# Sequential Mutation of an Antibody Fv against an Acyl-CoA-Binding Protein

The target was a putative acyl-CoA-binding protein from Neoptera. All structures and binding outcomes below were computed rather than measured, and none should be read as an experimental finding.

Target sequence: MHVITLKEKFRWAAENVKNLKEKPNEDELLEIYALYKQAEFGDCNNPQPNFLDFIGIAKWLSWNSKKGLPSENAMEEYIKHTEAIVKKYGLKE

Starting antibody Fv, the first baseline, with heavy (H:) and light (L:) chains each numbered sequentially: VH: EVKLVESGGGLVQPGGSLKLSCATSGFTLSKANSYWVRQNSEKRLEWVAFINRFGDLTFYADIVKGRFTISRDNAKNTLYLQMSRLKSEDTAMYYCTRASLLLSLDLDLETLLDDWGQGTLVTVSA VL: DIQMTQTTSSLSASLGDRVTISCRASQDISNKLNWYQQKPDGTVKLLIFYASRLQSGVPSRFSGSGSGTDYSLTISNLEQEDIATYFCQQNGSNDLTFGGGTKLEIL

Predicted structure:
Amino acid sequence: MHVITLKEKFRWAAENVKNLKEKPNEDELLEIYALYKQAEFGDCNNPQPNFLDFIGIAKWLSWNSKKGLPSENAMEEYIKHTEAIVKKYGLKE
Amino acid sequence: EVKLVESGGGLVQPGGSLKLSCATSGFTLSKANSYWVRQNSEKRLEWVAFINRFGDLTFYADIVKGRFTISRDNAKNTLYLQMSRLKSEDTAMYYCTRASLLLSLDLDLETLLDDWGQGTLVTVSA
Amino acid sequence: DIQMTQTTSSLSASLGDRVTISCRASQDISNKLNWYQQKPDGTVKLLIFYASRLQSGVPSRFSGSGSGTDYSLTISNLEQEDIATYFCQQNGSNDLTFGGGTKLEIL
């Protein structure tokens, strides 16, 4: 009997958010972006981008806010947030 | 229905000032980022100014920096572009837009200009 | 800055034709490319985002393709309402640069 691993759940969650019926709001998108980056790459070690880089600054701030969160905890939070998003917006068939 | 309506354009002499307004309806302005984008006489489109949904983060194209100020009044559902020290090269049709974030297929984030107004013409001529 | 080039500035075709409008970026933009339609009255709307995804309400005869530096907008089965100028716009950097536009006329 195969038990579904945390990494498998994480990968499935990442696939599901590509197939939403409706576009999530900015707060939801930045949160799952940050958790995904933290889970995959760990702490943000990049310097803060130039202030003329709006989307880069938003992405950097959100990822950097997860500093110190271990990869497995980031995966758990990612799954939790993506499940809420899927419930809210629905998946394409 | 999402609607953006620009106003305040007109003829102005070099060195003059104008304040553009963008009245919005059909969406929650306090949840939306905005760009002003202009189209010059050669039909080229270029972004001019950006403001985030909170109003605490603004960016400007280099060619207008120090001369233009973008602002918002969420209670009035209105965006503004204050233009000063206008030059002939500022002659353009000015559009306000609703901008949003989208999750790309590589799980990155990108900006869309989802909705555009009809534009207001600014002519800078002696 | 990333430069966007639409080498064809004007294009004529007949109703029912299939046309392809090209757009080239000066560097890889990883499919972060949008297409906009500007009608003759000046109104602008988003057609395609992320190179190939249709915006809500856009007819399926519009499609986008490409990767890296080379992108295309295809319009099949041309209709009268497709008379417009089409702009590509890169979103791979934060400076939001547009192509010079391709004006489509129907004979």

## H:L107G

Relative to the baseline, H:L107G was predicted to make the antibody a poorer binder of the target, and it was not carried forward. In the baseline, H:Leu107 in CDR-H3 lay against Lys18 and Tyr36 on the target's helices. Gly107 made only marginal contact with target Tyr33. A new hydrogen bond from the backbone of H:Leu105 to target Lys18 did not offset the change, probably because glycine has no side chain with which to cover this surface.

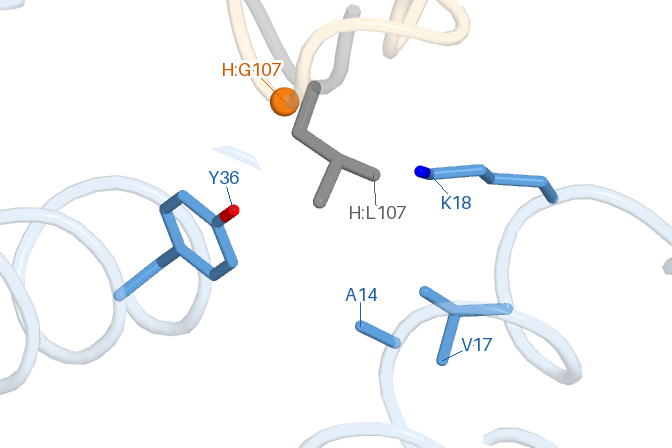
Close-up of H:L107G, with the old side chain in gray, the new one in orange and target residues Ala14, Val17, Lys18 and Tyr36 in blue. Throughout, dashed lines are the polar contacts of just the one model drawn; the discussion ignores those that don't recur across predictions.

## H:R53Y

Carrying H:R53Y, the antibody formed a predicted interaction with the target that was far weaker than that of the baseline, which was retained. H:Arg53 in CDR-H2 had formed salt bridges with target Glu26 and Asp27 and also packed against Glu26. Tyr53 kept no lasting contact with the target. H:Phe59 lost its contact with target Ile57, while L:Asn94 gained one with Leu52. The likeliest cost was the lost positive charge opposite two acidic residues.

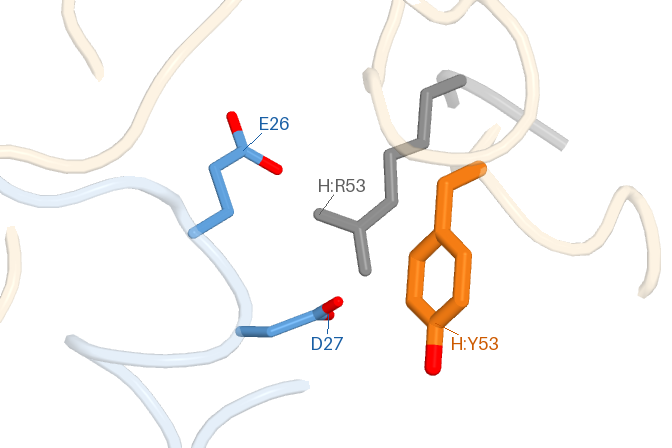
Close-up of H:R53Y with target residues Glu26 and Asp27.

## H:F50W/H:L109Y

With H:F50W and H:L109Y combined, the antibody was predicted to bind the target much more loosely, and neither mutation was kept. H:Phe50 in CDR-H2 had packed against target Phe54, and H:Leu109 in CDR-H3 against Leu29, Leu30, Tyr33 and Lys59. The variant's complex was not modelled reliably enough to assign new contacts. Greater bulk at H:50 and an added hydroxyl at H:109 may each have suited these largely apolar surroundings poorly, but the two effects could not be separated.

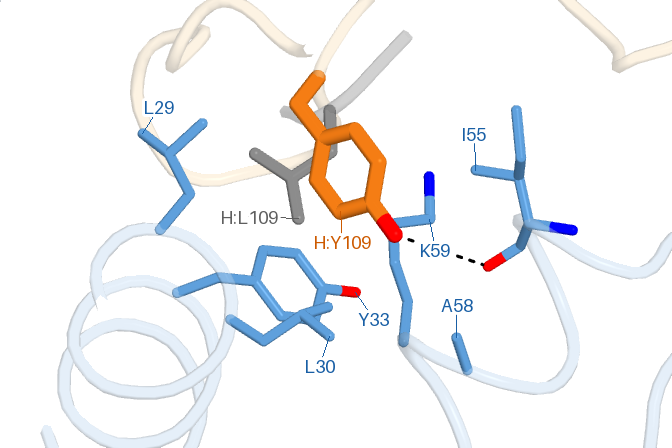
Close-up of H:L109Y with target residues Leu29, Leu30, Tyr33, Ile55, Ala58 and Lys59.

## H:N33S/L:N94I

Relative to the baseline, H:N33S/L:N94I was predicted to be a much poorer binder of the target, and the baseline stood. H:Asn33 in CDR-H1 had hydrogen-bonded to target Glu26, and L:Asn94 in CDR-L3 had both hydrogen-bonded to and packed against Asp53. No dependable placement of the variant was obtained. Isoleucine cannot hydrogen-bond through its side chain, which may have cost the contact with Asp53, although the share due to H:N33S remained unknown.

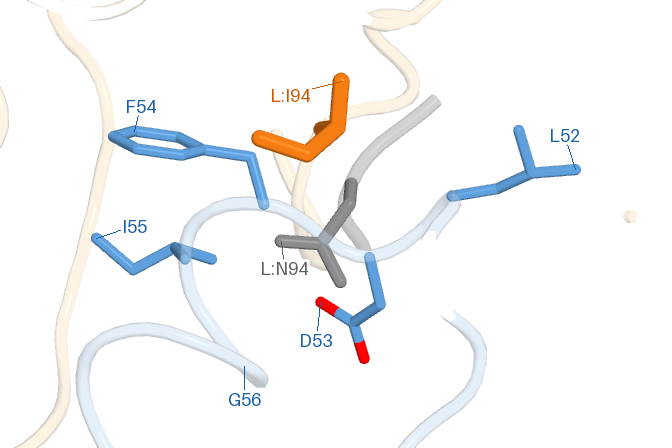
Close-up of L:N94I, the variant laid onto the earlier design's pose, with target residues Leu52, Asp53, Phe54, Ile55 and Gly56.

## H:R53N

Carrying H:R53N, the antibody formed a predicted interaction with the target that was weaker than that of the baseline, so Arg53 was retained. The arginine's salt bridges with target Glu26 and Asp27 were lost, and Asn53 held no persistent contact. L:Asn94 again gained packing against target Leu52. Asparagine is polar but uncharged, so the result was consistent with a need for positive charge here.

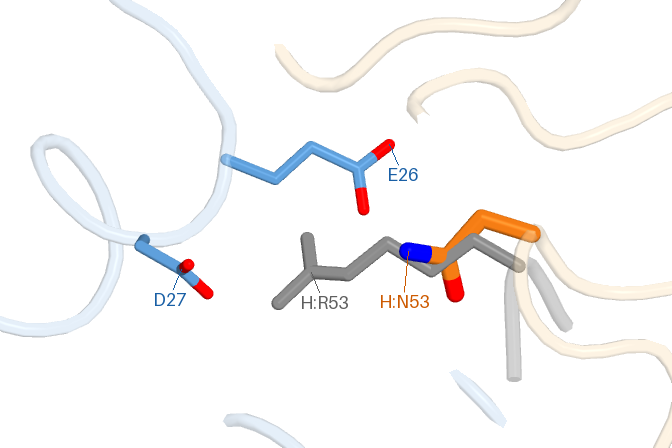
Close-up of H:R53N with target residues Glu26 and Asp27.

## H:F50T

With H:F50T, the antibody was predicted to bind the target about as tightly as the baseline, which was left unchanged. Thr50 still packed against target Phe54, as H:Phe50 had. L:Asn94 gained packing against target Leu52 and a side-chain hydrogen bond to that residue's backbone, and the proximity of two like charges, L:Arg53 and target Lys92, disappeared. The preserved contact with Phe54 probably explains why the smaller side chain was tolerated.

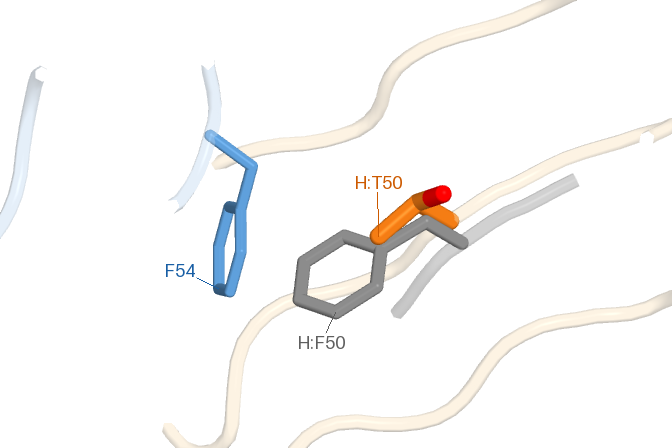
Close-up of H:F50T with target residue Phe54.

## H:D108G

Relative to the baseline, H:D108G was predicted to make the antibody a much poorer binder of the target, and it was discarded. H:Asp108 in CDR-H3 had formed a salt bridge with target Lys59. Glycine has no side chain to replace it, a plausible reason for the loss, although the variant's own contacts could not be modelled with confidence.

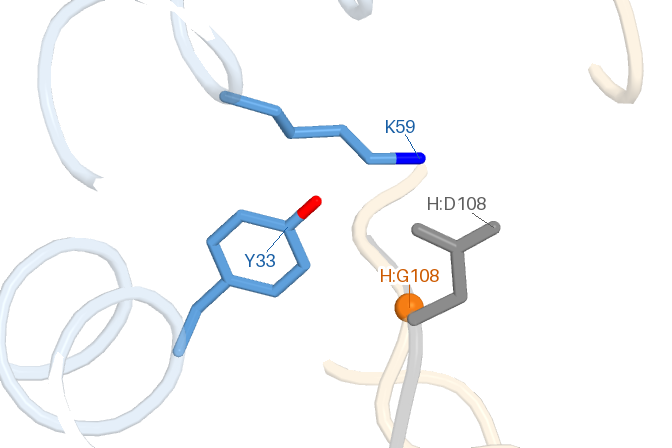
Close-up of H:D108G with target residues Tyr33 and Lys59.

## H:L101Y

Carrying H:L101Y, the antibody formed a predicted interaction with the target that was far weaker than that of the baseline, and Leu101 was kept. This CDR-H3 leucine had packed against target Glu26, Leu30 and Ile55. The variant yielded no reliable arrangement to compare. Tyrosine is larger and carries a polar hydroxyl, either of which may have been unwelcome in this mostly apolar contact.

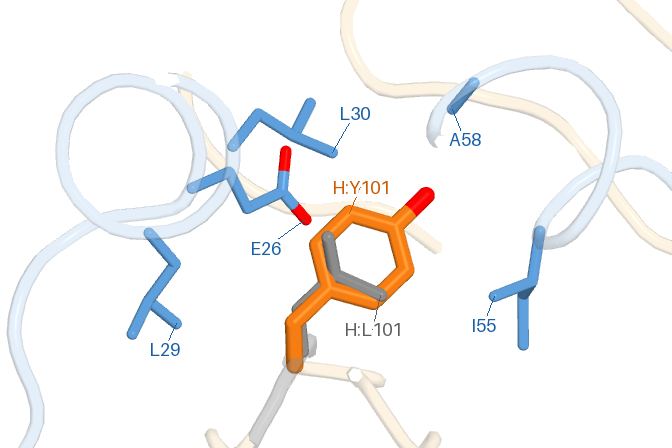
Close-up of H:L101Y with target residues Glu26, Leu29, Leu30, Ile55 and Ala58.

## H:F50I/H:R53K

With H:F50I/H:R53K, the antibody was predicted to bind the target much as the baseline did, and neither mutation was carried forward. Ile50 still packed against target Phe54. Lys53 kept the salt bridge with Asp27 but not the contacts with Glu26, while H:Thr111 gained packing against target Ile55. Retention of an apolar side chain at H:50 and a positive charge at H:53 probably accounts for the similar ranking.

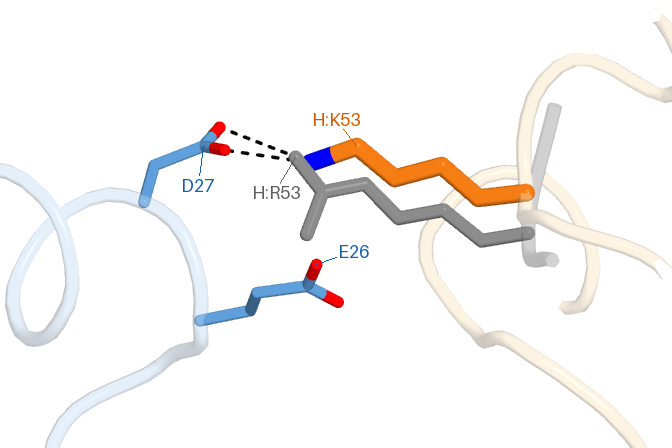
Close-up of H:R53K with target residues Glu26 and Asp27.

## H:N33D

Relative to the baseline, H:N33D was predicted to make the antibody a much poorer binder of the target, and Asn33 was retained. The asparagine had hydrogen-bonded to target Glu26. Although the variant's pose was too uncertain to interpret, aspartate would place a negative charge near an acidic residue, and repulsion is a likely cause.

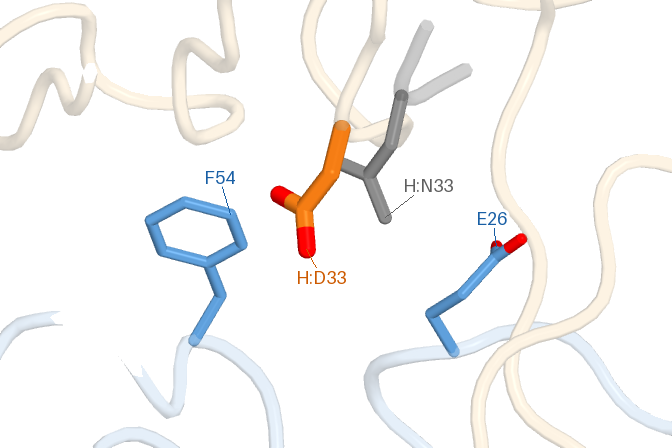
Close-up of H:N33D with target residues Glu26 and Phe54.

## H:N33D/H:E110L

Carrying H:N33D/H:E110L, the antibody formed a predicted interaction with the target that was far weaker than that of the baseline, which again stood. Asp33 returned to the position facing target Glu26, this time with Leu110 in CDR-H3, where H:Glu110 had only grazed target Ile55. The model did not settle on a credible complex. Repulsion at H:33 remained a reasonable explanation; the contribution of H:E110L was not isolated.

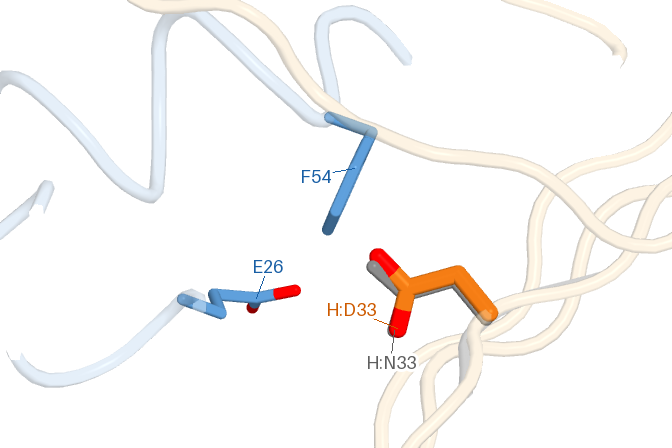
Close-up of H:N33D from the double variant, laid onto the earlier design's pose, with target residues Glu26 and Phe54.

## H:F50L/H:T111E

With H:F50L/H:T111E, the antibody was predicted to bind the target much more loosely, and both mutations were dropped. H:Phe50 had packed against target Phe54, while H:Thr111 in CDR-H3 had made slight contact with Phe54 and Ile55. The new contacts could not be established. Since threonine had been tolerated at H:50, and so had isoleucine alongside H:R53K, the charge of Glu111 beside apolar residues was the more suspect change, though this was not tested alone.

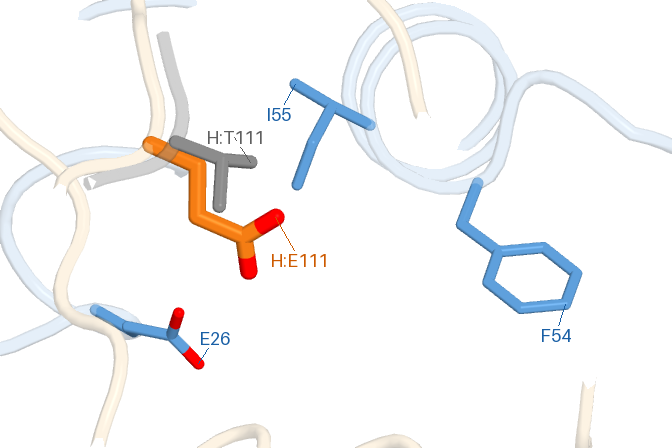
Close-up of H:T111E with target residues Glu26, Phe54 and Ile55.

## H:L101I

Relative to the baseline, H:L101I was predicted to make the antibody a better binder of the target, and it was carried forward as the new baseline. Ile101 kept the leucine's packing against target Glu26 and Ile55, gained Leu29 and Phe54, and gave up Leu30. The branched apolar side chain probably suited this surface slightly differently while preserving its hydrophobic character.

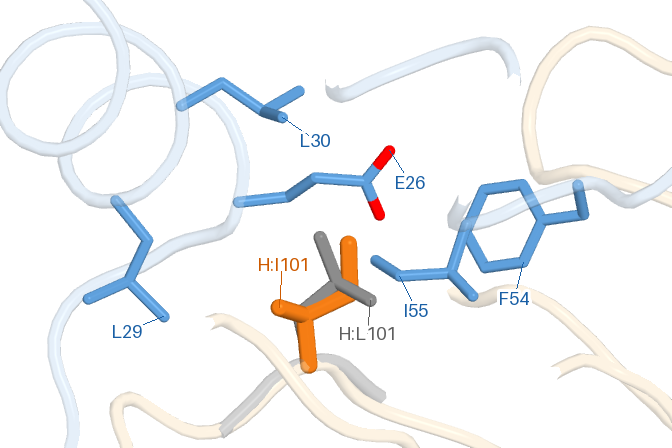
Close-up of H:L101I with target residues Glu26, Leu29, Leu30, Phe54 and Ile55.

## H:D108S/L:N94D

Carrying H:D108S/L:N94D, the antibody formed a predicted interaction with the target that was weaker than that of the baseline, so neither mutation was kept. Ser108 replaced the salt bridge to target Lys59 with a hydrogen bond. Asp94 only skimmed target Asn50, Leu52 and Asp53, where L:Asn94 had packed against Asp53. H:Ile101 also lost Phe54, despite new hydrogen bonds from H:Ser100 to Lys23 and from the H:Leu109 backbone to Lys59. Losing one favorable charge pair and bringing two acidic residues together may both have contributed.

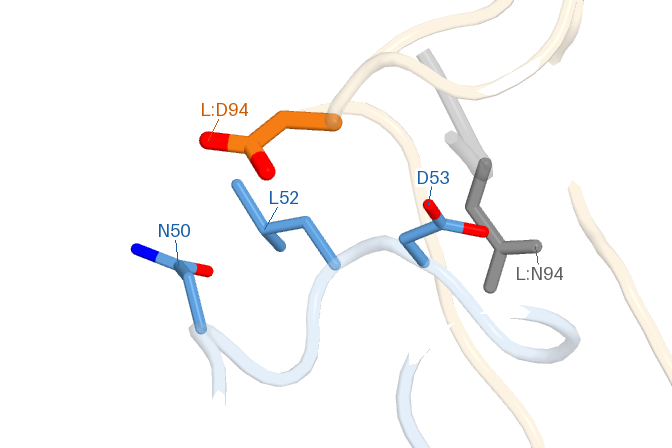
Close-up of L:N94D, the old binder laid onto the new pose, with target residues Asn50, Leu52 and Asp53.

## H:N33S/H:I101L

With H:N33S/H:I101L, the antibody was predicted to bind the target much more loosely, and the baseline was retained. Ser33 preserved the hydrogen bond to target Glu26 but lost packing against Phe54. Leu101 restored the original contacts with Glu26, Leu30 and Ile55, giving up Leu29 and Phe54. H:Tyr35 gained contact with Phe54, while H:Phe59 lost Asp53 and H:Leu109 lost Ile55. Reduced apolar contact was a likely factor, but the pair was not separated.

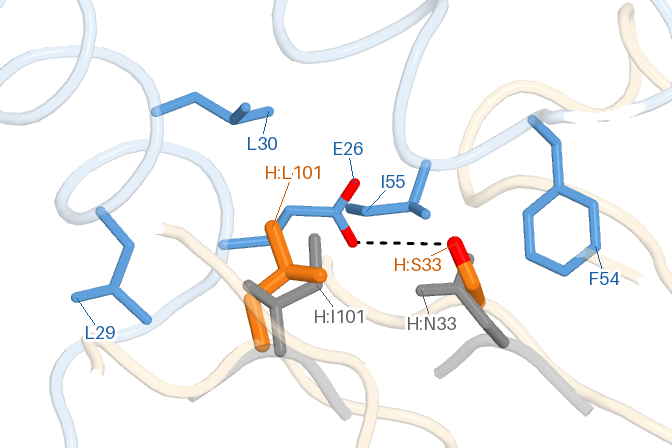
Close-up of H:N33S/H:I101L with target residues Glu26, Leu29, Leu30, Phe54 and Ile55.

## H:D106P

Relative to the baseline, H:D106P was predicted to make the antibody a much poorer binder of the target, and it was rejected. Neither H:Asp106 in CDR-H3 nor Pro106 made lasting contact with the target. Elsewhere, H:Phe59 and L:Asn94 both lost packing against target Asp53. Proline restricts the backbone, so an indirect effect on the loop was possible, but the contacts did not establish it.

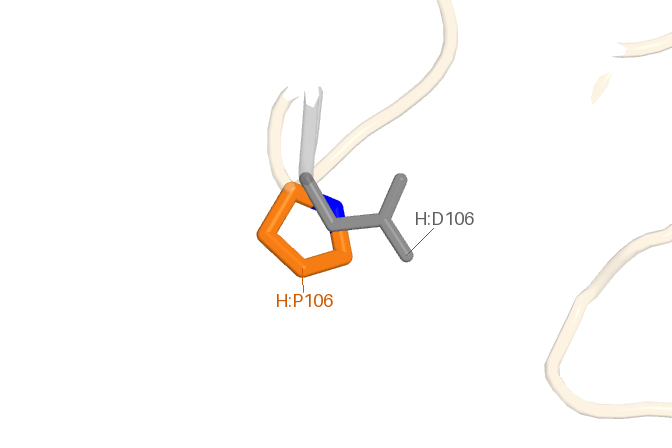
Close-up of H:D106P, with no target residue near enough to be drawn.

## H:L105S/H:D114E

Carrying H:L105S/H:D114E, the antibody formed a predicted interaction with the target that was stronger than that of the baseline, and both CDR-H3 mutations were carried forward. Ser105 kept the backbone hydrogen bond to target Lys18 but lost the leucine's packing there. Glu114 maintained the salt bridge that H:Asp114 had made with target Lys23, as expected from its unchanged charge. These contacts explained tolerance better than improvement, and the gain could not be assigned to either mutation.

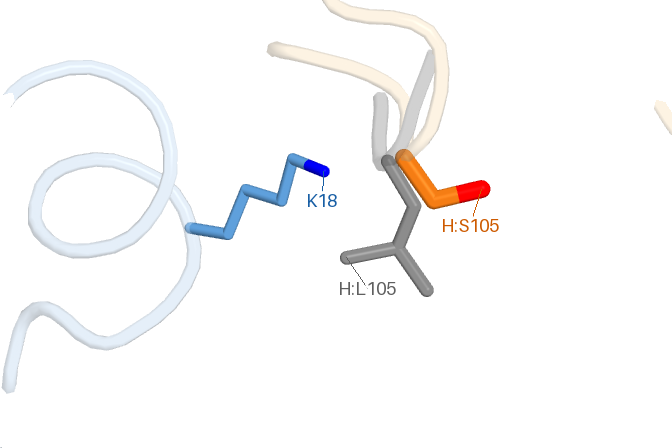
Close-up of H:L105S with target residue Lys18.

## H:D106P with Ser105 and Glu114 present

With H:D106P in the updated baseline, the antibody was predicted to bind the target more loosely, and Asp106 was retained. Pro106 now packed against target Lys18 and Tyr36, and H:Leu107 gained Phe41. However, H:Leu103 lost Val17 and H:Leu107 lost Lys18. The proline's own contacts evidently did not compensate, perhaps because its restricted backbone disturbed neighboring residues.

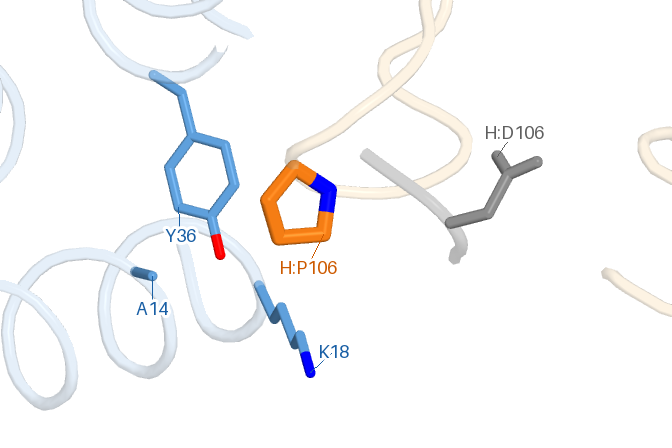
Close-up of H:D106P, the old binder laid onto the new pose, with target residues Ala14, Lys18 and Tyr36.

## The final design

The best design overall carried H:L101I, H:L105S and H:D114E. It was predicted to bind far better than the starting antibody, with moderate confidence in its modelled interface.

Final antibody Fv: VH: EVKLVESGGGLVQPGGSLKLSCATSGFTLSKANSYWVRQNSEKRLEWVAFINRFGDLTFYADIVKGRFTISRDNAKNTLYLQMSRLKSEDTAMYYCTRASILLSSDLDLETLLEDWGQGTLVTVSA VL: DIQMTQTTSSLSASLGDRVTISCRASQDISNKLNWYQQKPDGTVKLLIFYASRLQSGVPSRFSGSGSGTDYSLTISNLEQEDIATYFCQQNGSNDLTFGGGTKLEIL

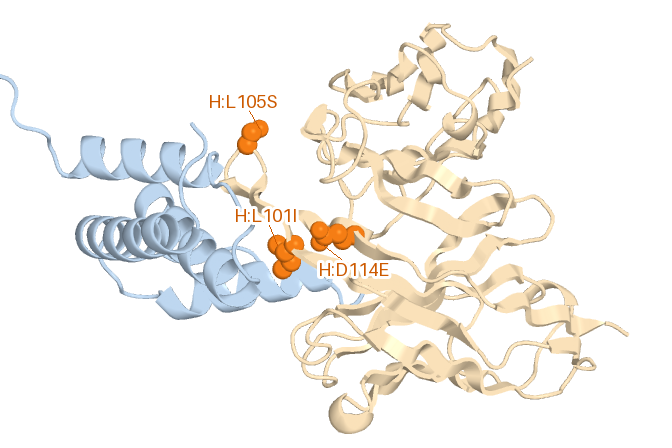
The whole final complex, with the target in pale blue, the binder in pale orange and the side chains that differ from the start as orange spheres.

## What this target wants from a binder

The predictions favored a positive charge at H:53, facing target Glu26 and Asp27. Arginine served well, and lysine was tolerated alongside H:F50I, whereas tyrosine and asparagine were not. Acidic residues were favored at H:108, opposite Lys59, and at H:114, opposite Lys23, where both aspartate and glutamate kept the salt bridge.

Between these charges, the predictions favored apolar contact. Isoleucine was preferred to leucine at H:101, and tyrosine was strongly disfavored. Leucine at H:107 was better than glycine, and leucine at H:109 remained the safer choice, though tyrosine was tried there only in combination. H:50 needed contact with Phe54 more than it needed an aromatic ring, since threonine sufficed.

Asparagine was the best-supported choice at H:33; aspartate there should be avoided near Glu26. Asparagine also remained preferable at L:94, although its replacements were tested only in pairs. Proline at H:106 was disfavored in both backgrounds, and glutamate at H:111 was suspect but unproven. Finally, leucine at H:105 appeared dispensable when H:D114E was also present.